# Designing a minibinder against a YwqK family antitoxin

The target is a toxin-antitoxin system YwqK family antitoxin from Cryomorphaceae, possibly a single domain of it.

Target sequence: MRIFKKITIGMLLLGTFSATAGNYAEANETDGNEIYLDAYLRVTKKKSLASYYCTVDEKSSEGFHVKAYFLSGELKMDGWYADEDMQVEQGLFTYFYQSGQIESVGEYKEGVKVGVWKRFDSYGTEKPEKVYQSLEVMKAIEEAKKLEEKK

Starting binder sequence: MEEISEEEFQRRVRQARERAERTFPEGTELYVRLKIQLLKAQLADYEPEEAAKVVAKIRILEELLRELERE

Predicted structure:
């Protein structure tokens, strides 16, 4: 294995995985170094805590495009962050079961879920969708309440 | 248990402040309050493995709110 990582900023290069991997290793390449993530998709420097690894592709004006993978190589998540430390989700996120079937898809704005989120079980059957309000809508409602109370 | 250092925690609080002030310069404190409320309301919908990430975001924003409330 051998995935050597370039950390852009604030990110810590972590650990290895046990196996695969042809090498995980194979990894090598011009620059692609994988970053390890724990079960909550947060960067971890301890390989014993890793459940996933990810690649980060900086798209200058559009933010950071991140793909996270199970340690066995299947895609787990495809999403966008506003920051290179991956603290602020911003844009389309798609999550997958290890089988490759979509688990959920929706949008984040400013690190919170917004709009319609489609969800599926591991057999591909759609579950009831979730609809989330945006911060702008919540702010507008709060302002309207204050105006009504002053009346 | 994934604890971050106090130094890293404070760095994230500074980043959150800068972002909130840039995004909502005329209502930074209200924005932070509403974001905390929204994340808490969404928390019930997260699977346990995602919930820890949301809790961590809330802790950072709560510290930011305390700073804003002091002045």
């Amino acid at each position: 294995m051998r995935i050597f990582k370039k950390i852009t900023i604030g990110m810590l290069l972590l650990g290895t995985f046990s196996a695969t991997a042809g090498n995980y290793a194979e990894a090598n390449e011009t620059d692609g170094n994988e970053i390890y993530l724990d079960a909550y998709l947060r960067v971890t420097k301890k390989k014993s805590l890793a459940s996933y690894y990810c690649t980060v592709d900086e798209k200058s004006s559009e933010g950071f495009h991140v793909k996270a993978y199970f340690l066995s190589g299947e895609l787990k998540m495809d999403g966008w962050y506003a920051d290179e430390d991956m603290q602020v989700e911003q844009g389309l996120f798609t999550y997958f079961y290890q089988s490759g079937q979509i688990e959920s898809v929706g949008e984040y704005k400013e690190g919170v879920k917004v709009g319609v989120w489609k969800r599926f079980d591991s057999y591909g059957t759609e579950k009831p969708e979730k609809v989330y309000q945006s911060l702008e809508v919540m702010k507008a409602i709060e302002e309207a309440k204050k105006l009504e109370e002053k009346k | 248990m994934e604890e971050i250092s106090e130094e890293e925690f404070q760095r994230r609080v500074r980043q959150a402040r800068e972002r909130a002030e840039r995004t909502f310069p005329e209502g930074t404190e209200l924005y932070v309050r509403l974001k905390i409320q929204l994340l808490k309301a969404q928390l019930a919908d997260y699977e346990p493995e995602e919930a820890a990430k949301v809790v961590a975001k809330i802790r950072i924003l709560e510290e930011l709110l305390r700073e804003l409330e002091r002045e």

All structures and binding effects here are computed predictions, untested by experiment.

## 1. R19Y

Would swapping the starting binder for the R19Y design improve our hit?

Prediction: Yes, an improvement, and it becomes the incumbent. In binder helix 1, R19 lies against target V88 and forms a salt bridge with E110. Tyrosine hydrogen-bonds to E110 and covers A82 and D83 as well as V88. A broad ring with a polar tip seems to suit this patch, though the pose also shifts, bringing binder R12 to target R42 and V43.

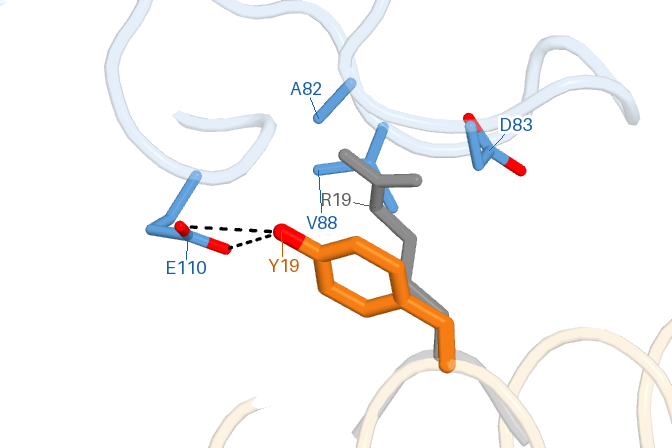
R19Y beside target A82, D83, V88 and E110, with the old binder overlaid on the new pose, the old side chain gray, the new one orange and target residues blue. Here and below, any dashes link polar atoms that lie close in one sampled model; the text goes by what most predictions agree on, which may be fewer bonds.

## 2. Q15E + L30P + Q42E

Does Q15E + L30P + Q42E disrupt the binder's modeled association with the target?

Prediction: Yes, severely. E15 brings a negative charge beside target D85, where glutamine made a hydrogen bond. E42 stays against target Y132 but loses the hydrogen bond to the K113 backbone. L30 only grazes target A144, but proline lacks a backbone NH and may distort helix 2. That makes it a plausible, unproven culprit.

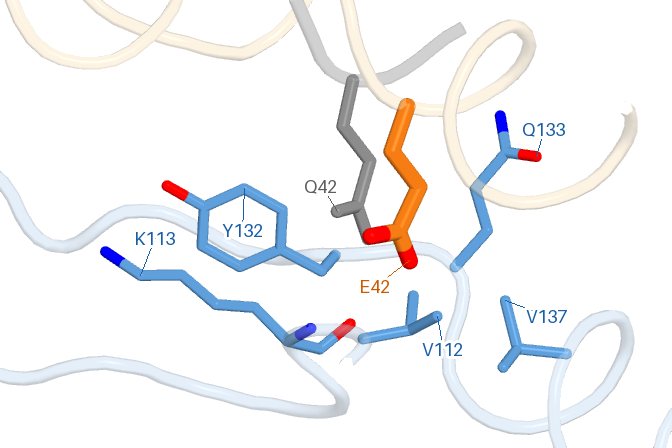
Q42E beside target V112, K113, Y132, Q133 and V137.

## 3. T23V + E47R + E50D

Does T23V + E47R + E50D retain less predicted affinity than the incumbent?

Prediction: Yes, far less. Binder loop residue 47 trades a salt bridge with target R119 for one with E103. In helix 3, the shorter D50 loses the bridge to target K113, while V23 merely brushes target E110. The pose shifts. Reversing a charge beside the target's basic residues may be costly, but these mutations cannot be separated.

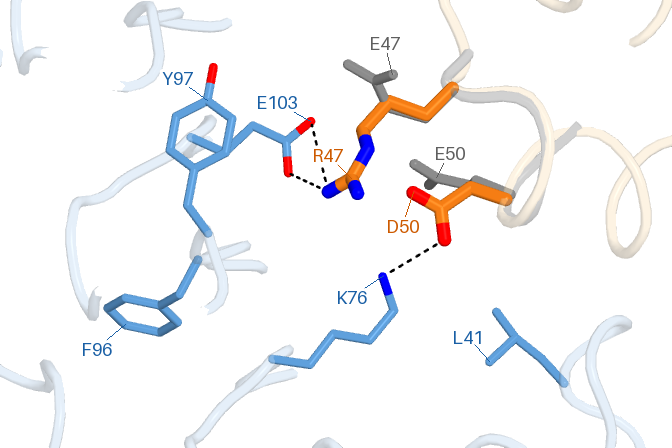
E47R and E50D near target L41, K76, F96, Y97 and E103, with the old binder overlaid on the new pose.

## 4. A16L + A52P

How should A16L + A52P rank against the incumbent in predicted binding?

Prediction: Above it, and both mutations carry forward. L16 lightly touches target Q87 and V88, where alanine reached only Q87. P52 rests against target Y40, as alanine did, and neighboring binder K53 gains a salt bridge with target E89. Proline may be tolerable this early in helix 3, but the contacts do not reveal which mutation helps.

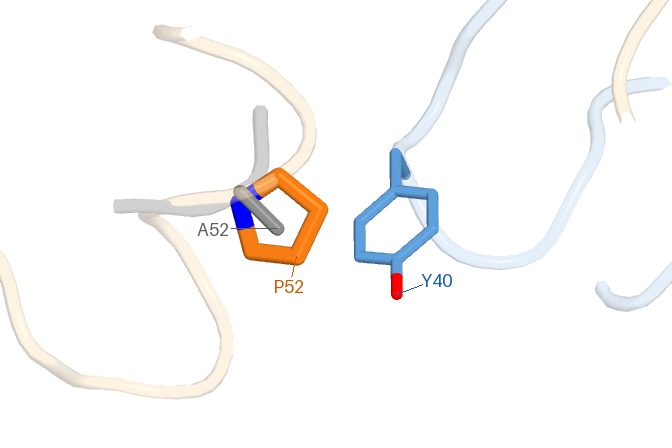
A52P beside target Y40.

## 5. Q15R + E47D

Would swapping the incumbent for Q15R + E47D improve our hit?

Prediction: No, it is a lateral change. R15 replaces hydrogen bonds to target D85 and Q87 with salt bridges to E84 and D85. The shorter D47 keeps its bridge to target K130 but loses R119. Matching charges looks attractive, yet exposed salt bridges compete with water and may add little.

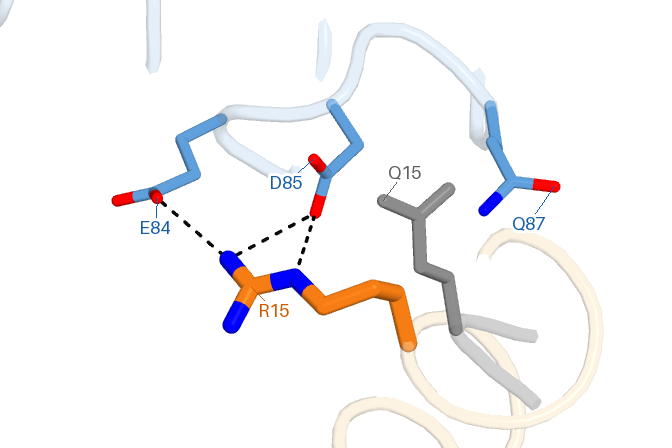
Q15R beside target E84, D85 and Q87.

## 6. E47D + A56E

Does E47D + A56E disrupt the modeled association?

Prediction: No, association is essentially unaffected. D47 again pairs with target K130 and lets go of R119. In helix 3, E56 only skims target R42, as alanine did, so the added charge finds no firm partner here.

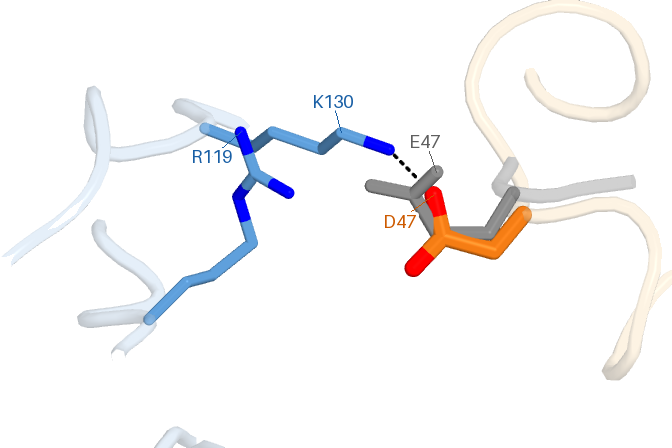
E47D near target R119 and K130.

## 7. E26N + L38V + Q42R

Does E26N + L38V + Q42R retain less predicted affinity than the incumbent?

Prediction: No, about the same. In the binder's loop, N26 loosens contact with target E148 and K151. In helix 2, V38 adds target V112 and M138 to its contact with V137. R42 keeps glutamine's contacts with the target's K113 backbone and Y132, and also reaches V112, Q133 and L135. Gains and losses may cancel, and the incumbent stays.

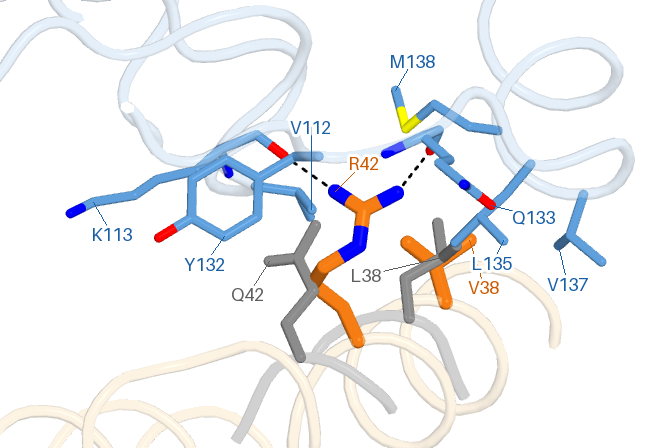
Q42R and L38V among target V112, K113, Y132, Q133, L135, V137 and M138.

## 8. Q15R + L30E + P52A

How should Q15R + L30E + P52A rank in predicted binding?

Prediction: Level with the incumbent. R15 again bridges to target E84 and D85, and A52 meets target Y40 as proline did. E30 gives up a faint contact with target A144. Leucine therefore seems dispensable at 30, which fits the suspicion that proline's effect on the backbone hurt design 2.

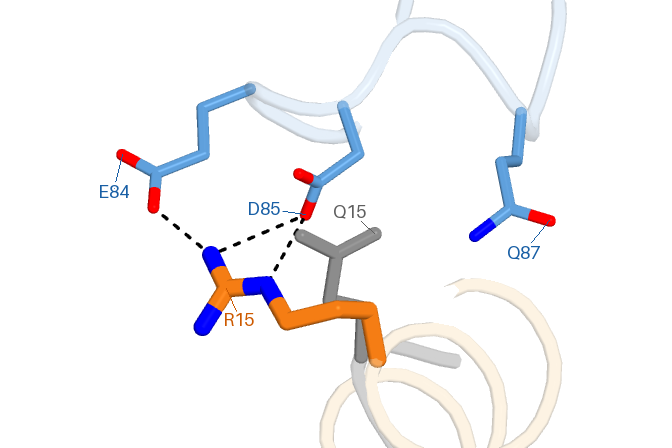
Q15R near target E84, D85 and Q87.

## 9. R12Y + L16Y + Y19K

Would swapping the incumbent for R12Y + L16Y + Y19K improve our hit?

Prediction: No, a major setback. In helix 1, Y12 loses arginine's hydrogen bond to the target's V43 backbone, while Y16 gains one to the Q87 backbone. K19 keeps only target V88, abandoning A82, D83 and E110. Given design 1, removing this ring probably contributes, although the other mutations may share the blame.

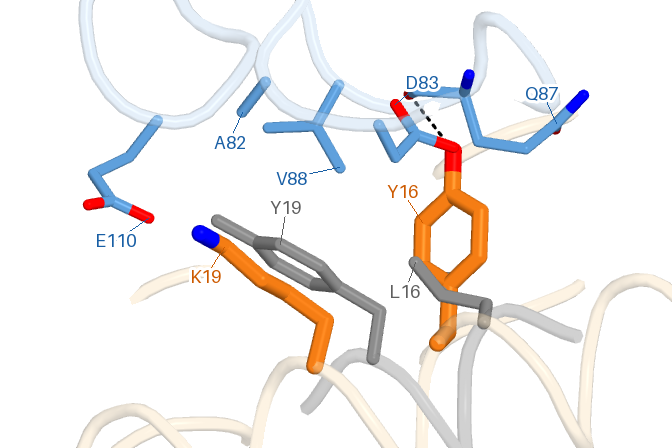
Y19K and L16Y near target A82, D83, Q87, V88 and E110.

## 10. Q15R + G27A + A56E

Does Q15R + G27A + A56E disrupt the modeled association?

Prediction: No, association is promoted, and this becomes the incumbent. R15 bridges to target E84 and D85, binder R11 joins it at D85, and E56 now forms a salt bridge with target R42. A27 exchanges glycine's backbone hydrogen bond to target E148 for a light touch on A144, and may stiffen the binder's loop. Q15R and A56E brought no gain in earlier combinations, so the benefit could come from G27A or from the mutations together.

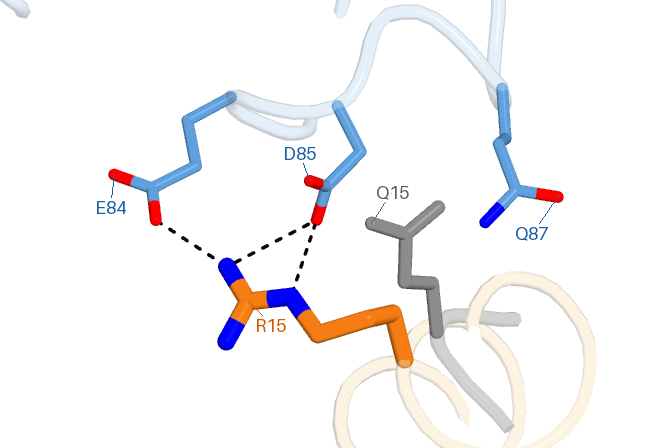
Q15R with target E84, D85 and Q87.

## 11. R15D + E50R

Does R15D + E50R retain less predicted affinity than the incumbent?

Prediction: No, about the same. D15 loses the bridges to target E84 and D85 and faces a like charge. R50 leaves target K113, bridges to E103 and lies against L41 and Y95, though near the positive K76. Either these effects offset each other or neither position cares much about charge.

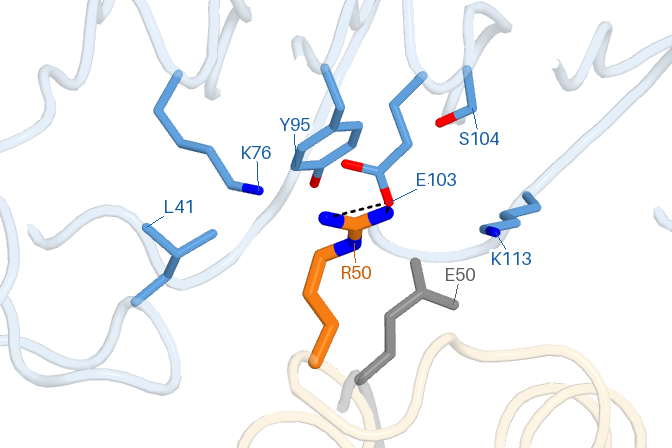
E50R among target L41, K76, Y95, E103, S104 and K113.

## 12. E47D

How should E47D alone rank in predicted binding?

Prediction: Level with the incumbent. Aspartate preserves the salt bridge to target K130 and drops the one to R119. With the mutation isolated, we can infer that reaching R119 adds little while an acid remains here.

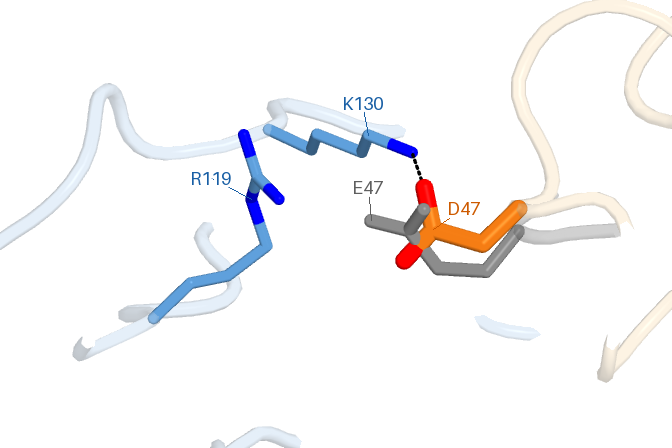
E47D beside target R119 and K130.

## 13. L43Y

Would swapping the incumbent for L43Y improve our hit?

Prediction: No, it makes little difference. Neither leucine nor tyrosine at this helix 2 position keeps lasting contact with the target, so the ring has no apparent surface to cover.

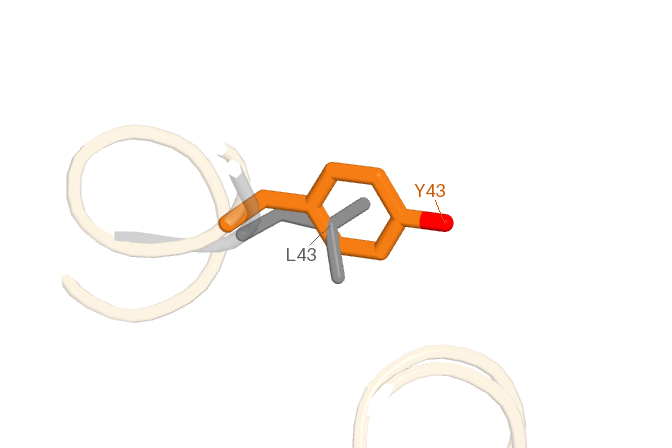
L43Y, with no target residue close enough to be drawn.

## 14. Y19F + F24L + L34F

Does Y19F + F24L + L34F disrupt the modeled association?

Prediction: Yes, association is weakened. F19 still covers target A82, D83 and V88, but without a hydroxyl it loses the hydrogen bond to E110. In the binder's loop, L24 keeps target K145 and gains A144, but leaves E110 and I141. In helix 2, F34 keeps target V137 and trades I141 for A140. Poorer coverage of E110 and I141 may explain the decline, though no single mutation can be blamed.

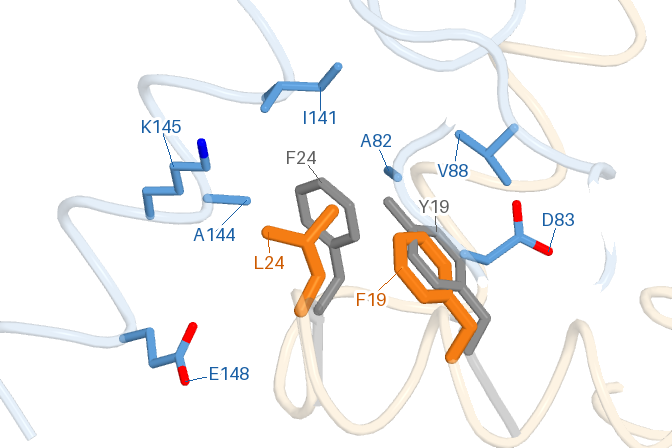
Y19F and F24L near target A82, D83, V88, I141, A144, K145 and E148.

## 15. Q42E + Y46P + E47D

Does Q42E + Y46P + E47D retain less predicted affinity than the incumbent?

Prediction: No, roughly as much. E42 loses its hydrogen bond to the target's K113 backbone but lies against K113 and Y132. In the binder's loop, P46 gives up tyrosine's contact with K113, while D47 bridges to both K113 and K130. This region seems adaptable, making Q42E a less likely cause of the drop in design 2.

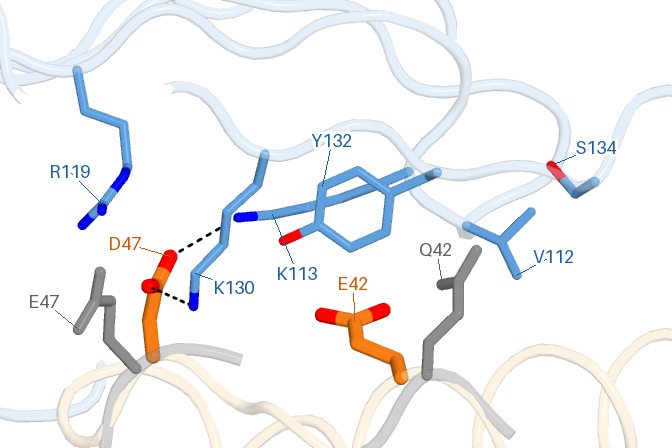
E47D and Q42E near target V112, K113, R119, K130, Y132 and S134.

## 16. R70A

How should R70A rank in predicted binding?

Prediction: Level with the incumbent. Position 70 lies at the far end of helix 3, where neither side chain engages the target. Its charge appears unnecessary for the interface.

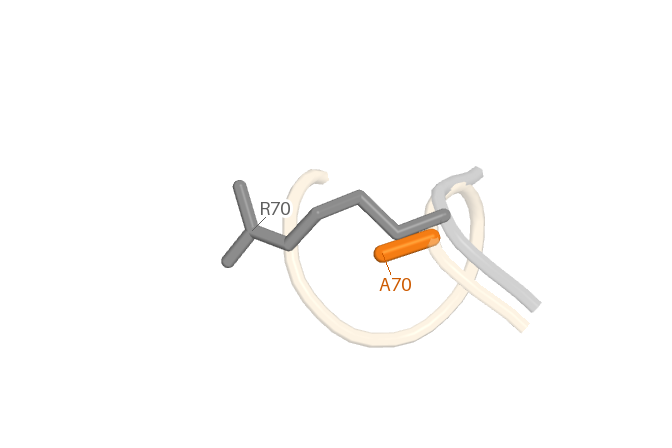
R70A, with no target residue near enough to show.

## 17. Y19D + P52I

Would swapping the incumbent for Y19D + P52I improve our hit?

Prediction: No, a large setback. D19 retains only target V88 and puts a short acid where the ring met D83 and E110. Binder R12 also loses its hydrogen bonds to target V43 and Q87. I52 still rests on target Y40, as proline and alanine did, so position 19 is the likelier source of the loss.

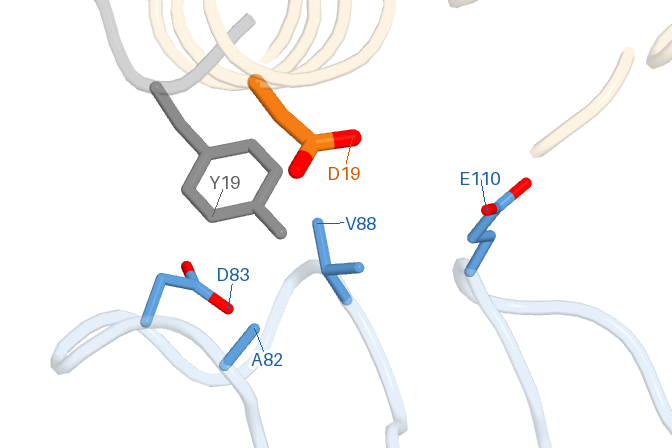
Y19D near target A82, D83, V88 and E110.

## The resulting binder

Design 10 is the best overall, carrying Q15R + A16L + R19Y + G27A + A52P + A56E. It is predicted to bind far better than the starting binder, with a confidently modeled interface.

Final binder sequence: MEEISEEEFQRRVRRLREYAERTFPEATELYVRLKIQLLKAQLADYEPEEAPKVVEKIRILEELLRELERE

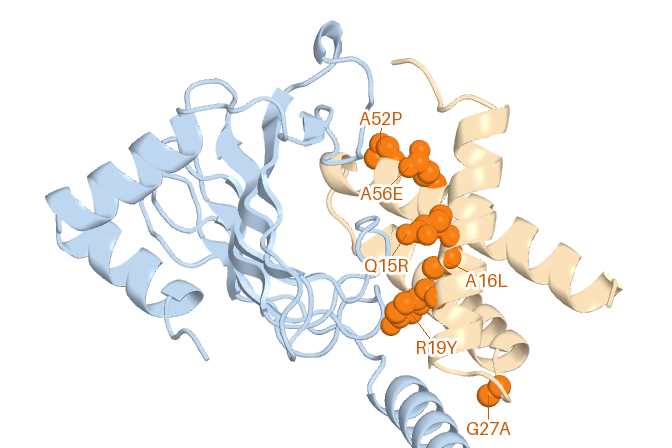
The whole final complex, with the target pale blue, the binder pale orange and side chains that differ from the start shown as orange spheres.

## What does this target want from a binder?

The predictions most clearly favor tyrosine at binder position 19, with its ring over target A82, D83 and V88 and its hydroxyl at E110. It outperforms arginine in a direct comparison, and the combinations that replace it with lysine, phenylalanine or aspartate all fall behind.

Around it, the models favor keeping a nonpolar face. Binder F24, Y31 and L34 cover target I141, while L38 and L39 meet target V112. Binder L16 adds contact with target Q87, and position 52 rests on Y40, apparently without needing proline.

Polar contacts surround this face. Binder R12 and K35 hydrogen-bond to the target's backbone, R11 and R15 meet its acidic E84 and D85 loop, K53 and K57 pair with its E89, and E56 pairs with its R42. Either acid serves at binder position 47, facing target K130. Positions 15, 42 and 50 tolerate different charges in some combinations, and the mutations at 43 and 70 change little.

The predictions argue against losing Y19. More tentatively, since these mutations come only in groups, they disfavor proline at 30, arginine at 47, tyrosines at 12 and 16, and substitutions at 24 and 34 that uncover target I141.